The target is a DUF3606 domain-containing protein from Alphaproteobacteria.

Target sequence: MSKLKTEERQDLSESKFALPEERKYPVEDKAHARNAKARAAQQEKVGNLSTADRKKVDAKADKVLGGK

Starting minibinder: SISKEKARKALEASIELIANMYKEYGIEVDESKSMEDLLKLIEEKYEKARENKELGSALYEILVDFLENMGYPEGDADEKGIPAMVDVNKIINQ

Predicted complex (target, then binder):
């Protein structure tokens, strides 16, 4: 079951990703949205994600988490 | 390539992210422990944590990020993610 997560991820529409064109940061439910915010913040700190993209992730995740 | 300092930060961030997800789903985590002890706990509880599909999916995404940050070949993060964290921990602490 867990070995199929890559295929399940590939089946997600682009709209389920906070960065759709890159297919990065799934925000399909609240747990993923919380995880995406934490991951994006850390990727920004290590220099792997721009501040602009981190803010996009935050905005999409907040929408899932309760209309923020 | 990735520096030792950048690898240490990425490892610590992954440990923190996973530990936080464990706590959110009711798995006990003693945050007073060292990063090495937290990694051991993460490893010990990983298979139990994955029984929850929502938690397991979130853990998968954290491990995918870690593998990518370390420059590992794309692979099954469920199988290789935790072992890679353990390996990196050994390398940066030598």

Every outcome is a computed judgment of the interface in a predicted structure; neither is measured.

## Trial 1

Problem: The starting design is the first baseline, the design to beat. What does Asp78Thr, in binder helix 4, do?

Solution: It ranks about the same and is not kept. Asp78 rests against target Ser2, but the variant cannot be placed reliably, so the threonine's contacts are unknown.

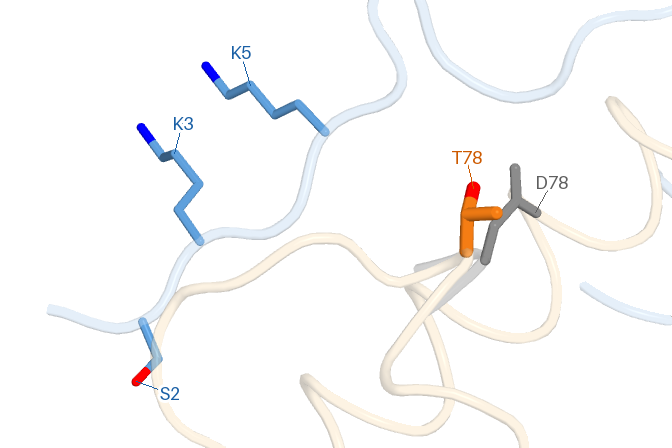
Asp78Thr, with the old side chain in gray, the new one in orange, and target Ser2, Lys3 and Lys5 in blue. These views use one predicted model apiece and draw its polar contacts as dashes; the text counts only contacts that most of the models share.

## Trial 2

Problem: How does Leu11Ala, in binder helix 1, fare?

Solution: Predicted affinity holds steady, and Leu11 stays. Neither side chain consistently touches the target. Elsewhere, binder Tyr25 meets target Ala31 and binder Asp65 meets target Gln43, without evident benefit.

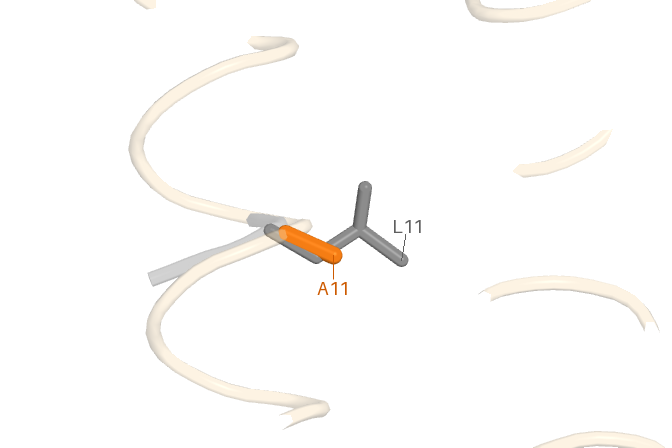
Leu11Ala, with no target residue near enough to draw.

## Trial 3

Problem: What follows from Lys53Leu and Ala58Tyr, both in binder helix 3?

Solution: The pair ranks worse and is dropped. Lys53 has no stable target contact, while Ala58 shares a backbone hydrogen bond with target Asn35. Tyrosine may be too bulky so near the target, but the variant's placement is uncertain and neither substitution is isolated.

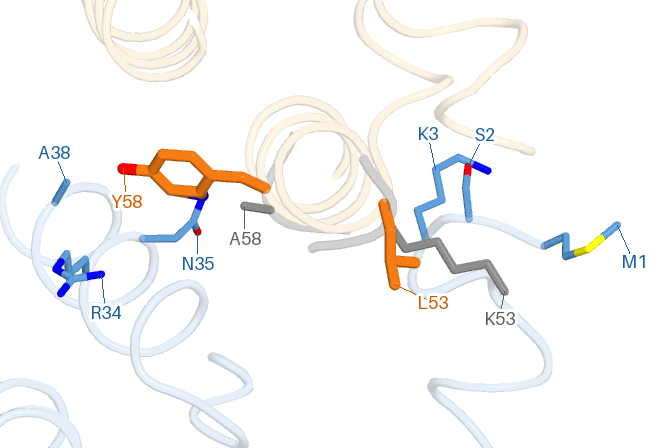
Ala58Tyr and Lys53Leu, with target residues including Arg34, Asn35 and Ala38.

## Trial 4

Problem: Tyr22Phe removes a hydroxyl from binder helix 1. What happens?

Solution: The ranking is essentially unchanged, so the baseline stands. Neither ring engages the target steadily, which suggests the hydroxyl matters little to the interface.

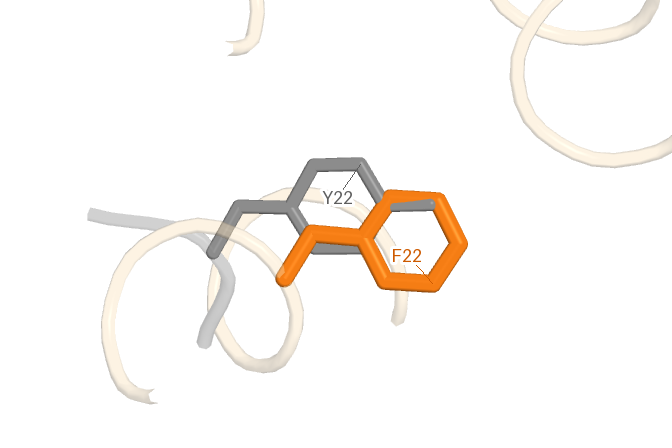
Tyr22Phe, with no target residue within drawing range.

## Trial 5

Problem: How does Val64Leu, in binder helix 3, compare?

Solution: Predicted affinity rises, and Leu64 joins the baseline. Valine makes no lasting target contact, whereas leucine lies against target Arg9. Its extra carbon probably supplies the reach to meet arginine's long side chain.

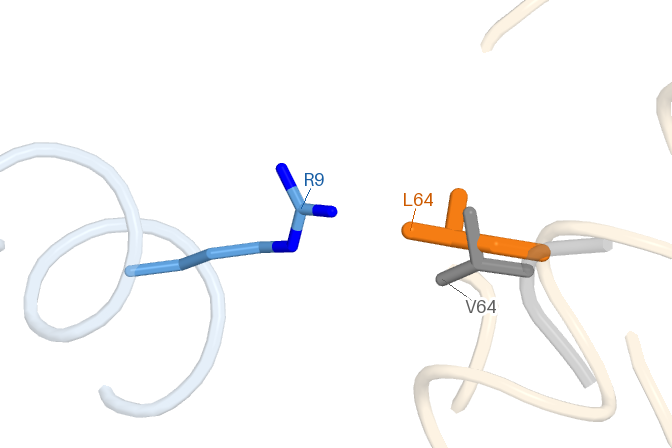
Val64Leu beside target Arg9.

## Trial 6

Problem: What do Leu17Tyr in binder helix 1 and Glu79Asp in helix 4 do together?

Solution: They rank worse and are set aside. Leu17 nestles against target Ala38, Arg39 and Gln42, while Glu79 only grazes target Ser2. The variant yields no dependable arrangement. Crowding by the larger ring is plausible, though either substitution could contribute.

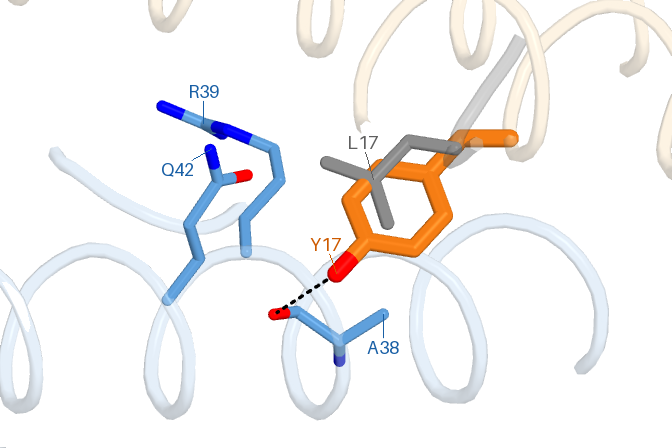
Leu17Tyr with target Ala38, Arg39 and Gln42.

## Trial 7

Problem: Binder helix 3 receives Gly56Lys and Glu68Asp. What is the result?

Solution: Predicted affinity falls, and neither is kept. Gly56 brushes target Lys5, and Glu68 forms a salt bridge with target Lys24. Neither replacement holds a steady contact, and the binder shifts. Aspartate may be too short for the bridge, or the added lysine may be unwelcome near the positive Lys5.

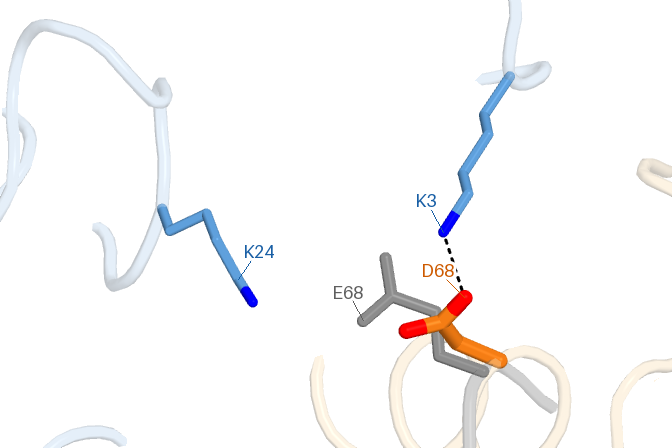
Glu68Asp with target Lys3 and Lys24.

## Trial 8

Problem: Where does Lys53Ala, in binder helix 3, rank?

Solution: About level with the baseline, which retains Lys53. A glancing contact with target Glu8 gives way to an equally faint one with target Lys5, so this position appears peripheral.

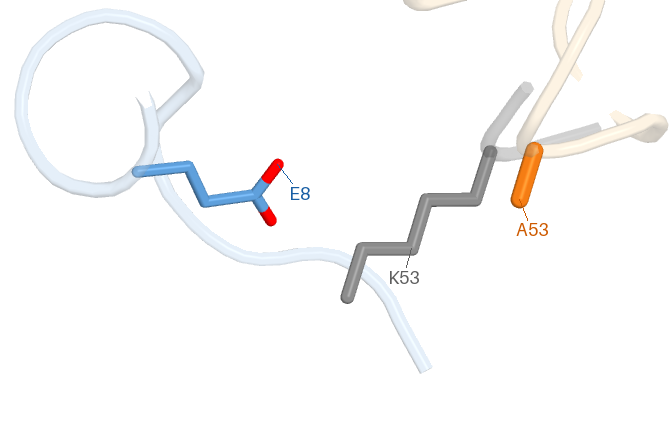
Lys53Ala near target Glu8.

## Trial 9

Problem: What comes of Asp76Leu in a binder loop with Asp78Gln in helix 4?

Solution: Predicted affinity hardly moves, and both aspartates stay. Position 76 loses its light touch on target Ser2 and Lys3. Position 78 trades target Ser2 for packing and a hydrogen bond with target Thr6, and binder Met21 settles against target Asn35. These new contacts bring no net advantage.

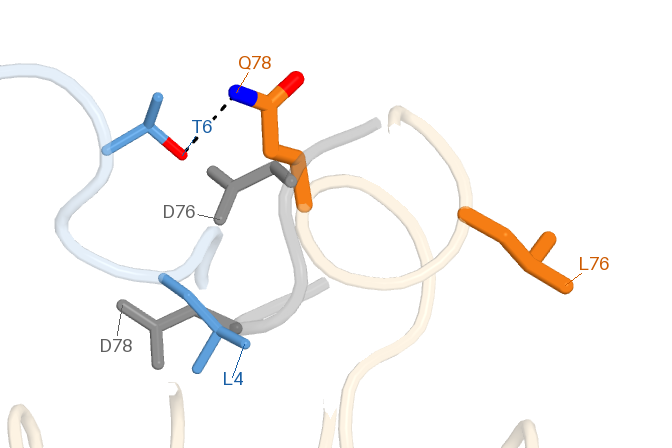
Asp78Gln and Asp76Leu with target Leu4 and Thr6, the old binder overlaid on the new pose.

## Trial 10

Problem: How does the binder respond to Leu17Val combined with Asp78Thr?

Solution: It ranks worse, so the baseline is unchanged. Leu17 contacts target Ala38, Arg39 and Gln42, and Asp78 contacts target Ser2; the variant's geometry is unresolved. Because Asp78Thr alone is neutral in trial 1, suspicion falls on valine, which may be too short to cover leucine's patch.

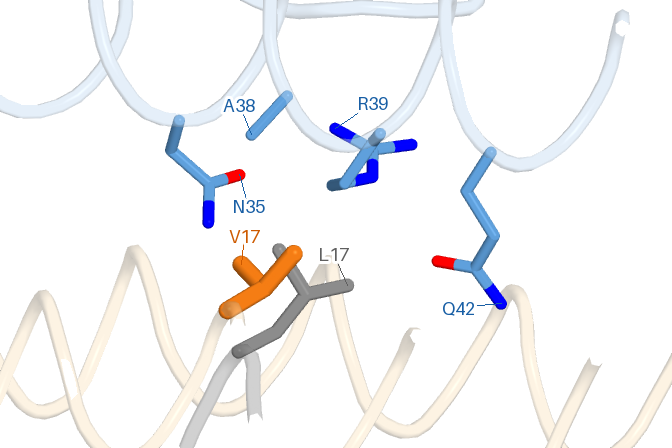
Leu17Val with target Asn35, Ala38, Arg39 and Gln42.

## Trial 11

Problem: What is the effect of Ala58Leu and Ile62Val in binder helix 3?

Solution: The design ranks far better and becomes the baseline. Where Ala58 offers a backbone hydrogen bond to target Asn35, Leu58 fits against target Ala31, His32 and Asn35. Val62 keeps isoleucine's contact with target Arg39 but gives up Asn35. Leucine plausibly fills vacant space while valine makes room, although their contributions cannot be separated.

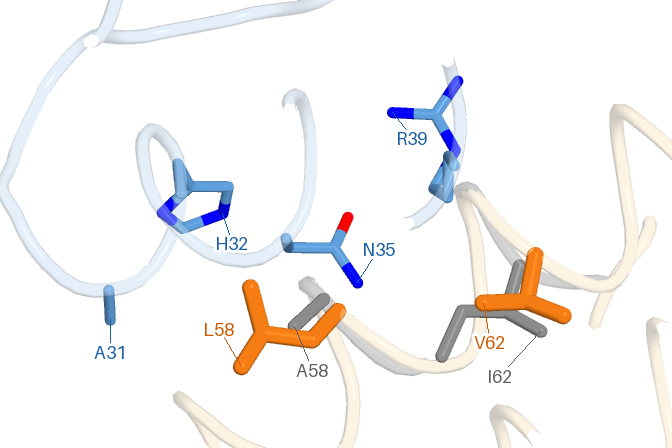
Ala58Leu and Ile62Val with target Ala31, His32, Asn35 and Arg39.

## Trial 12

Problem: How do Val62Asp and Asp65Tyr, in the same helix, fare?

Solution: Predicted affinity falls sharply, and both are discarded. Asp62 keeps valine's contact with target Arg39, adding a salt bridge to it and a hydrogen bond to target Asn35. Position 65 loses its Arg39 bridge and its contact with target Gln43; the tyrosine lies against target Lys24, Tyr25 and Arg39 and hydrogen-bonds to the Tyr25 backbone. Binder Glu61 also loses its Arg39 bridge. The original charge arrangement probably suits Arg39 better, and stripping water from Asp62 may add a cost.

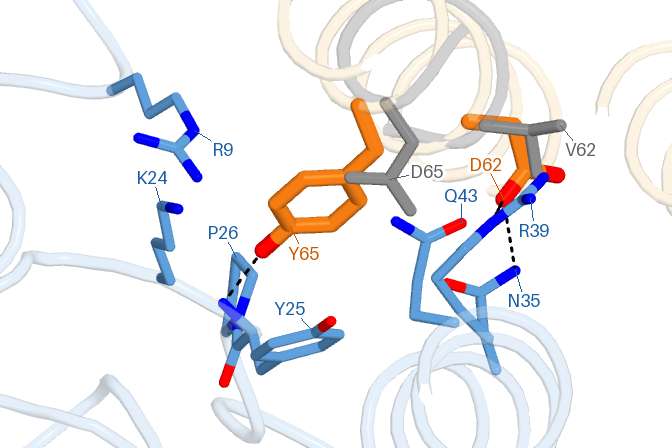
Asp65Tyr and Val62Asp with target residues including Lys24, Tyr25, Asn35 and Arg39.

## Trial 13

Problem: What does Asn69Leu do in binder helix 3?

Solution: It ranks better and is carried forward. Asparagine hydrogen-bonds to target Gln43 and Asn48, whereas leucine simply leans on Asn48. Hydrogen bonds must compete with water, so covering surface with a nonpolar group may be worth more here.

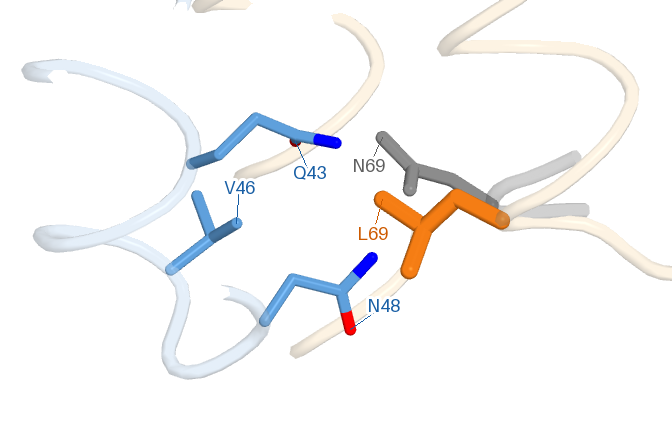
Asn69Leu with target Gln43, Val46 and Asn48.

## Trial 14

Problem: What happens with Leu58Gln and Glu61Ser in binder helix 3?

Solution: This variant ranks far worse and is dropped. In the baseline, Leu58 covers target Ala31, His32 and Asn35, while Glu61 touches target Pro26 and forms salt bridges with target Arg9 and Arg39. No trustworthy complex emerges for the variant. Glutamine is polar and serine short and uncharged, so both packing and charge pairing may suffer.

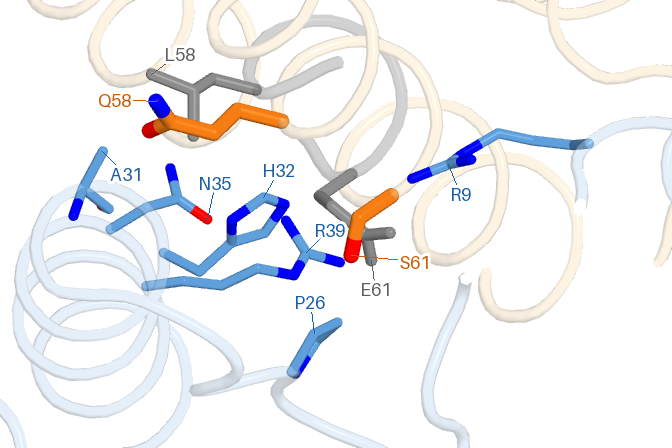
Glu61Ser and Leu58Gln with target Arg9, Pro26, Ala31, His32, Asn35 and Arg39.

## Trial 15

Problem: How do Met21His in binder helix 1 and Leu58His in helix 3 compare with the baseline?

Solution: Predicted affinity falls steeply, and neither is retained. Met21 only skims target Asn35, whereas Leu58 sits against target Ala31, His32 and Asn35. The histidines cannot be positioned with confidence. A polar ring may fit leucine's site poorly, though His21 could share the blame.

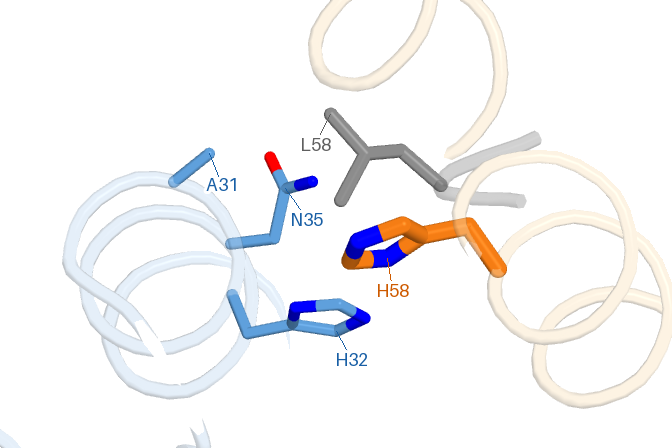
Leu58His with target Ala31, His32 and Asn35.

## Trial 16

Problem: What results from Ala10Asn and Met21Leu in binder helix 1?

Solution: The pair ranks better and enters the baseline. Ala10 scarcely reaches target Val46, but Asn10 hydrogen-bonds to target Asn48. Leu21, like methionine, just grazes target Asn35. Binder Lys6 gains a hydrogen bond to target Asn48, binder Lys9 meets target Val46, and binder Leu58 gains a backbone hydrogen bond with target Asn35. A salt bridge from binder Lys53 to target Glu8 disappears. Closer engagement of the target's Asn48 loop may explain the gain, but neither substitution is tested alone.

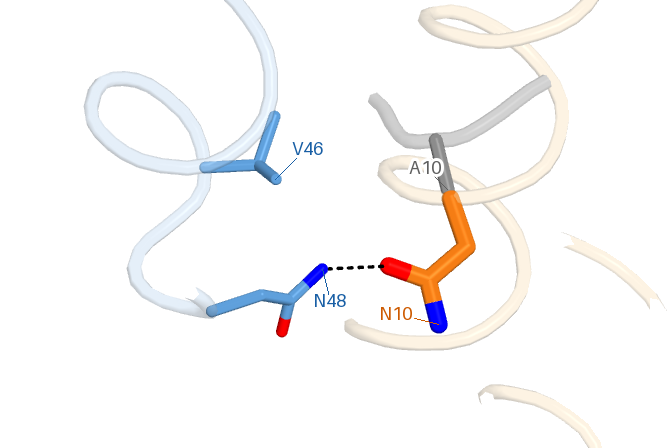
Ala10Asn with target Val46 and Asn48.

## What the target wants

The best design carries Ala10Asn, Met21Leu, Ala58Leu, Ile62Val, Val64Leu and Asn69Leu. It ranks far better than the start, and its interface is predicted with confidence.

Final sequence: SISKEKARKNLEASIELIANLYKEYGIEVDESKSMEDLLKLIEEKYEKARENKELGSLLYEVLLDFLELMGYPEGDADEKGIPAMVDVNKIINQ

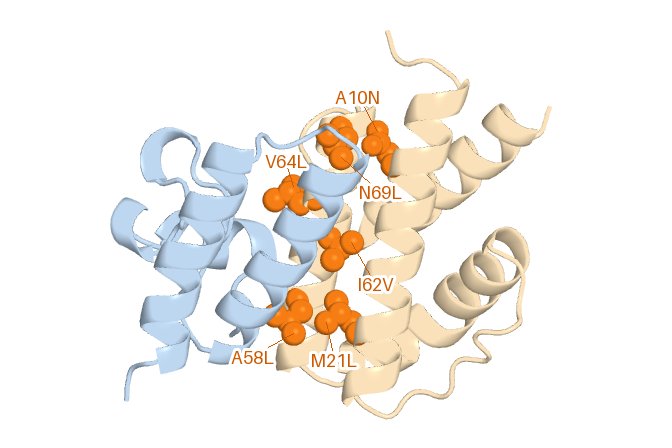
The final complex, with the target pale blue, the binder pale orange and side chains that differ from the start as orange spheres.

The predictions favor medium-sized nonpolar side chains on binder helices 1 and 3: Leu17 against target Ala38, Arg39 and Gln42; Leu58, accompanied by Val62, against target Ala31, His32 and Asn35; Leu64 against target Arg9; and Leu69 against target Asn48. They also favor binder acids facing the target's positive charges, with Glu61 at Arg9 and Arg39, Asp65 at Arg39, and Glu68 at Lys24. Polar binder residues Lys6 and Asn10 add hydrogen bonds to target Asn48.

Binder positions 11, 22, 76 and 78 appear tolerant, as does alanine at 53. Judging from paired substitutions, the predictions disfavor tyrosine or valine at 17, aromatic or polar residues at 58, and removing, shortening or relocating the acids at 61, 65 and 68.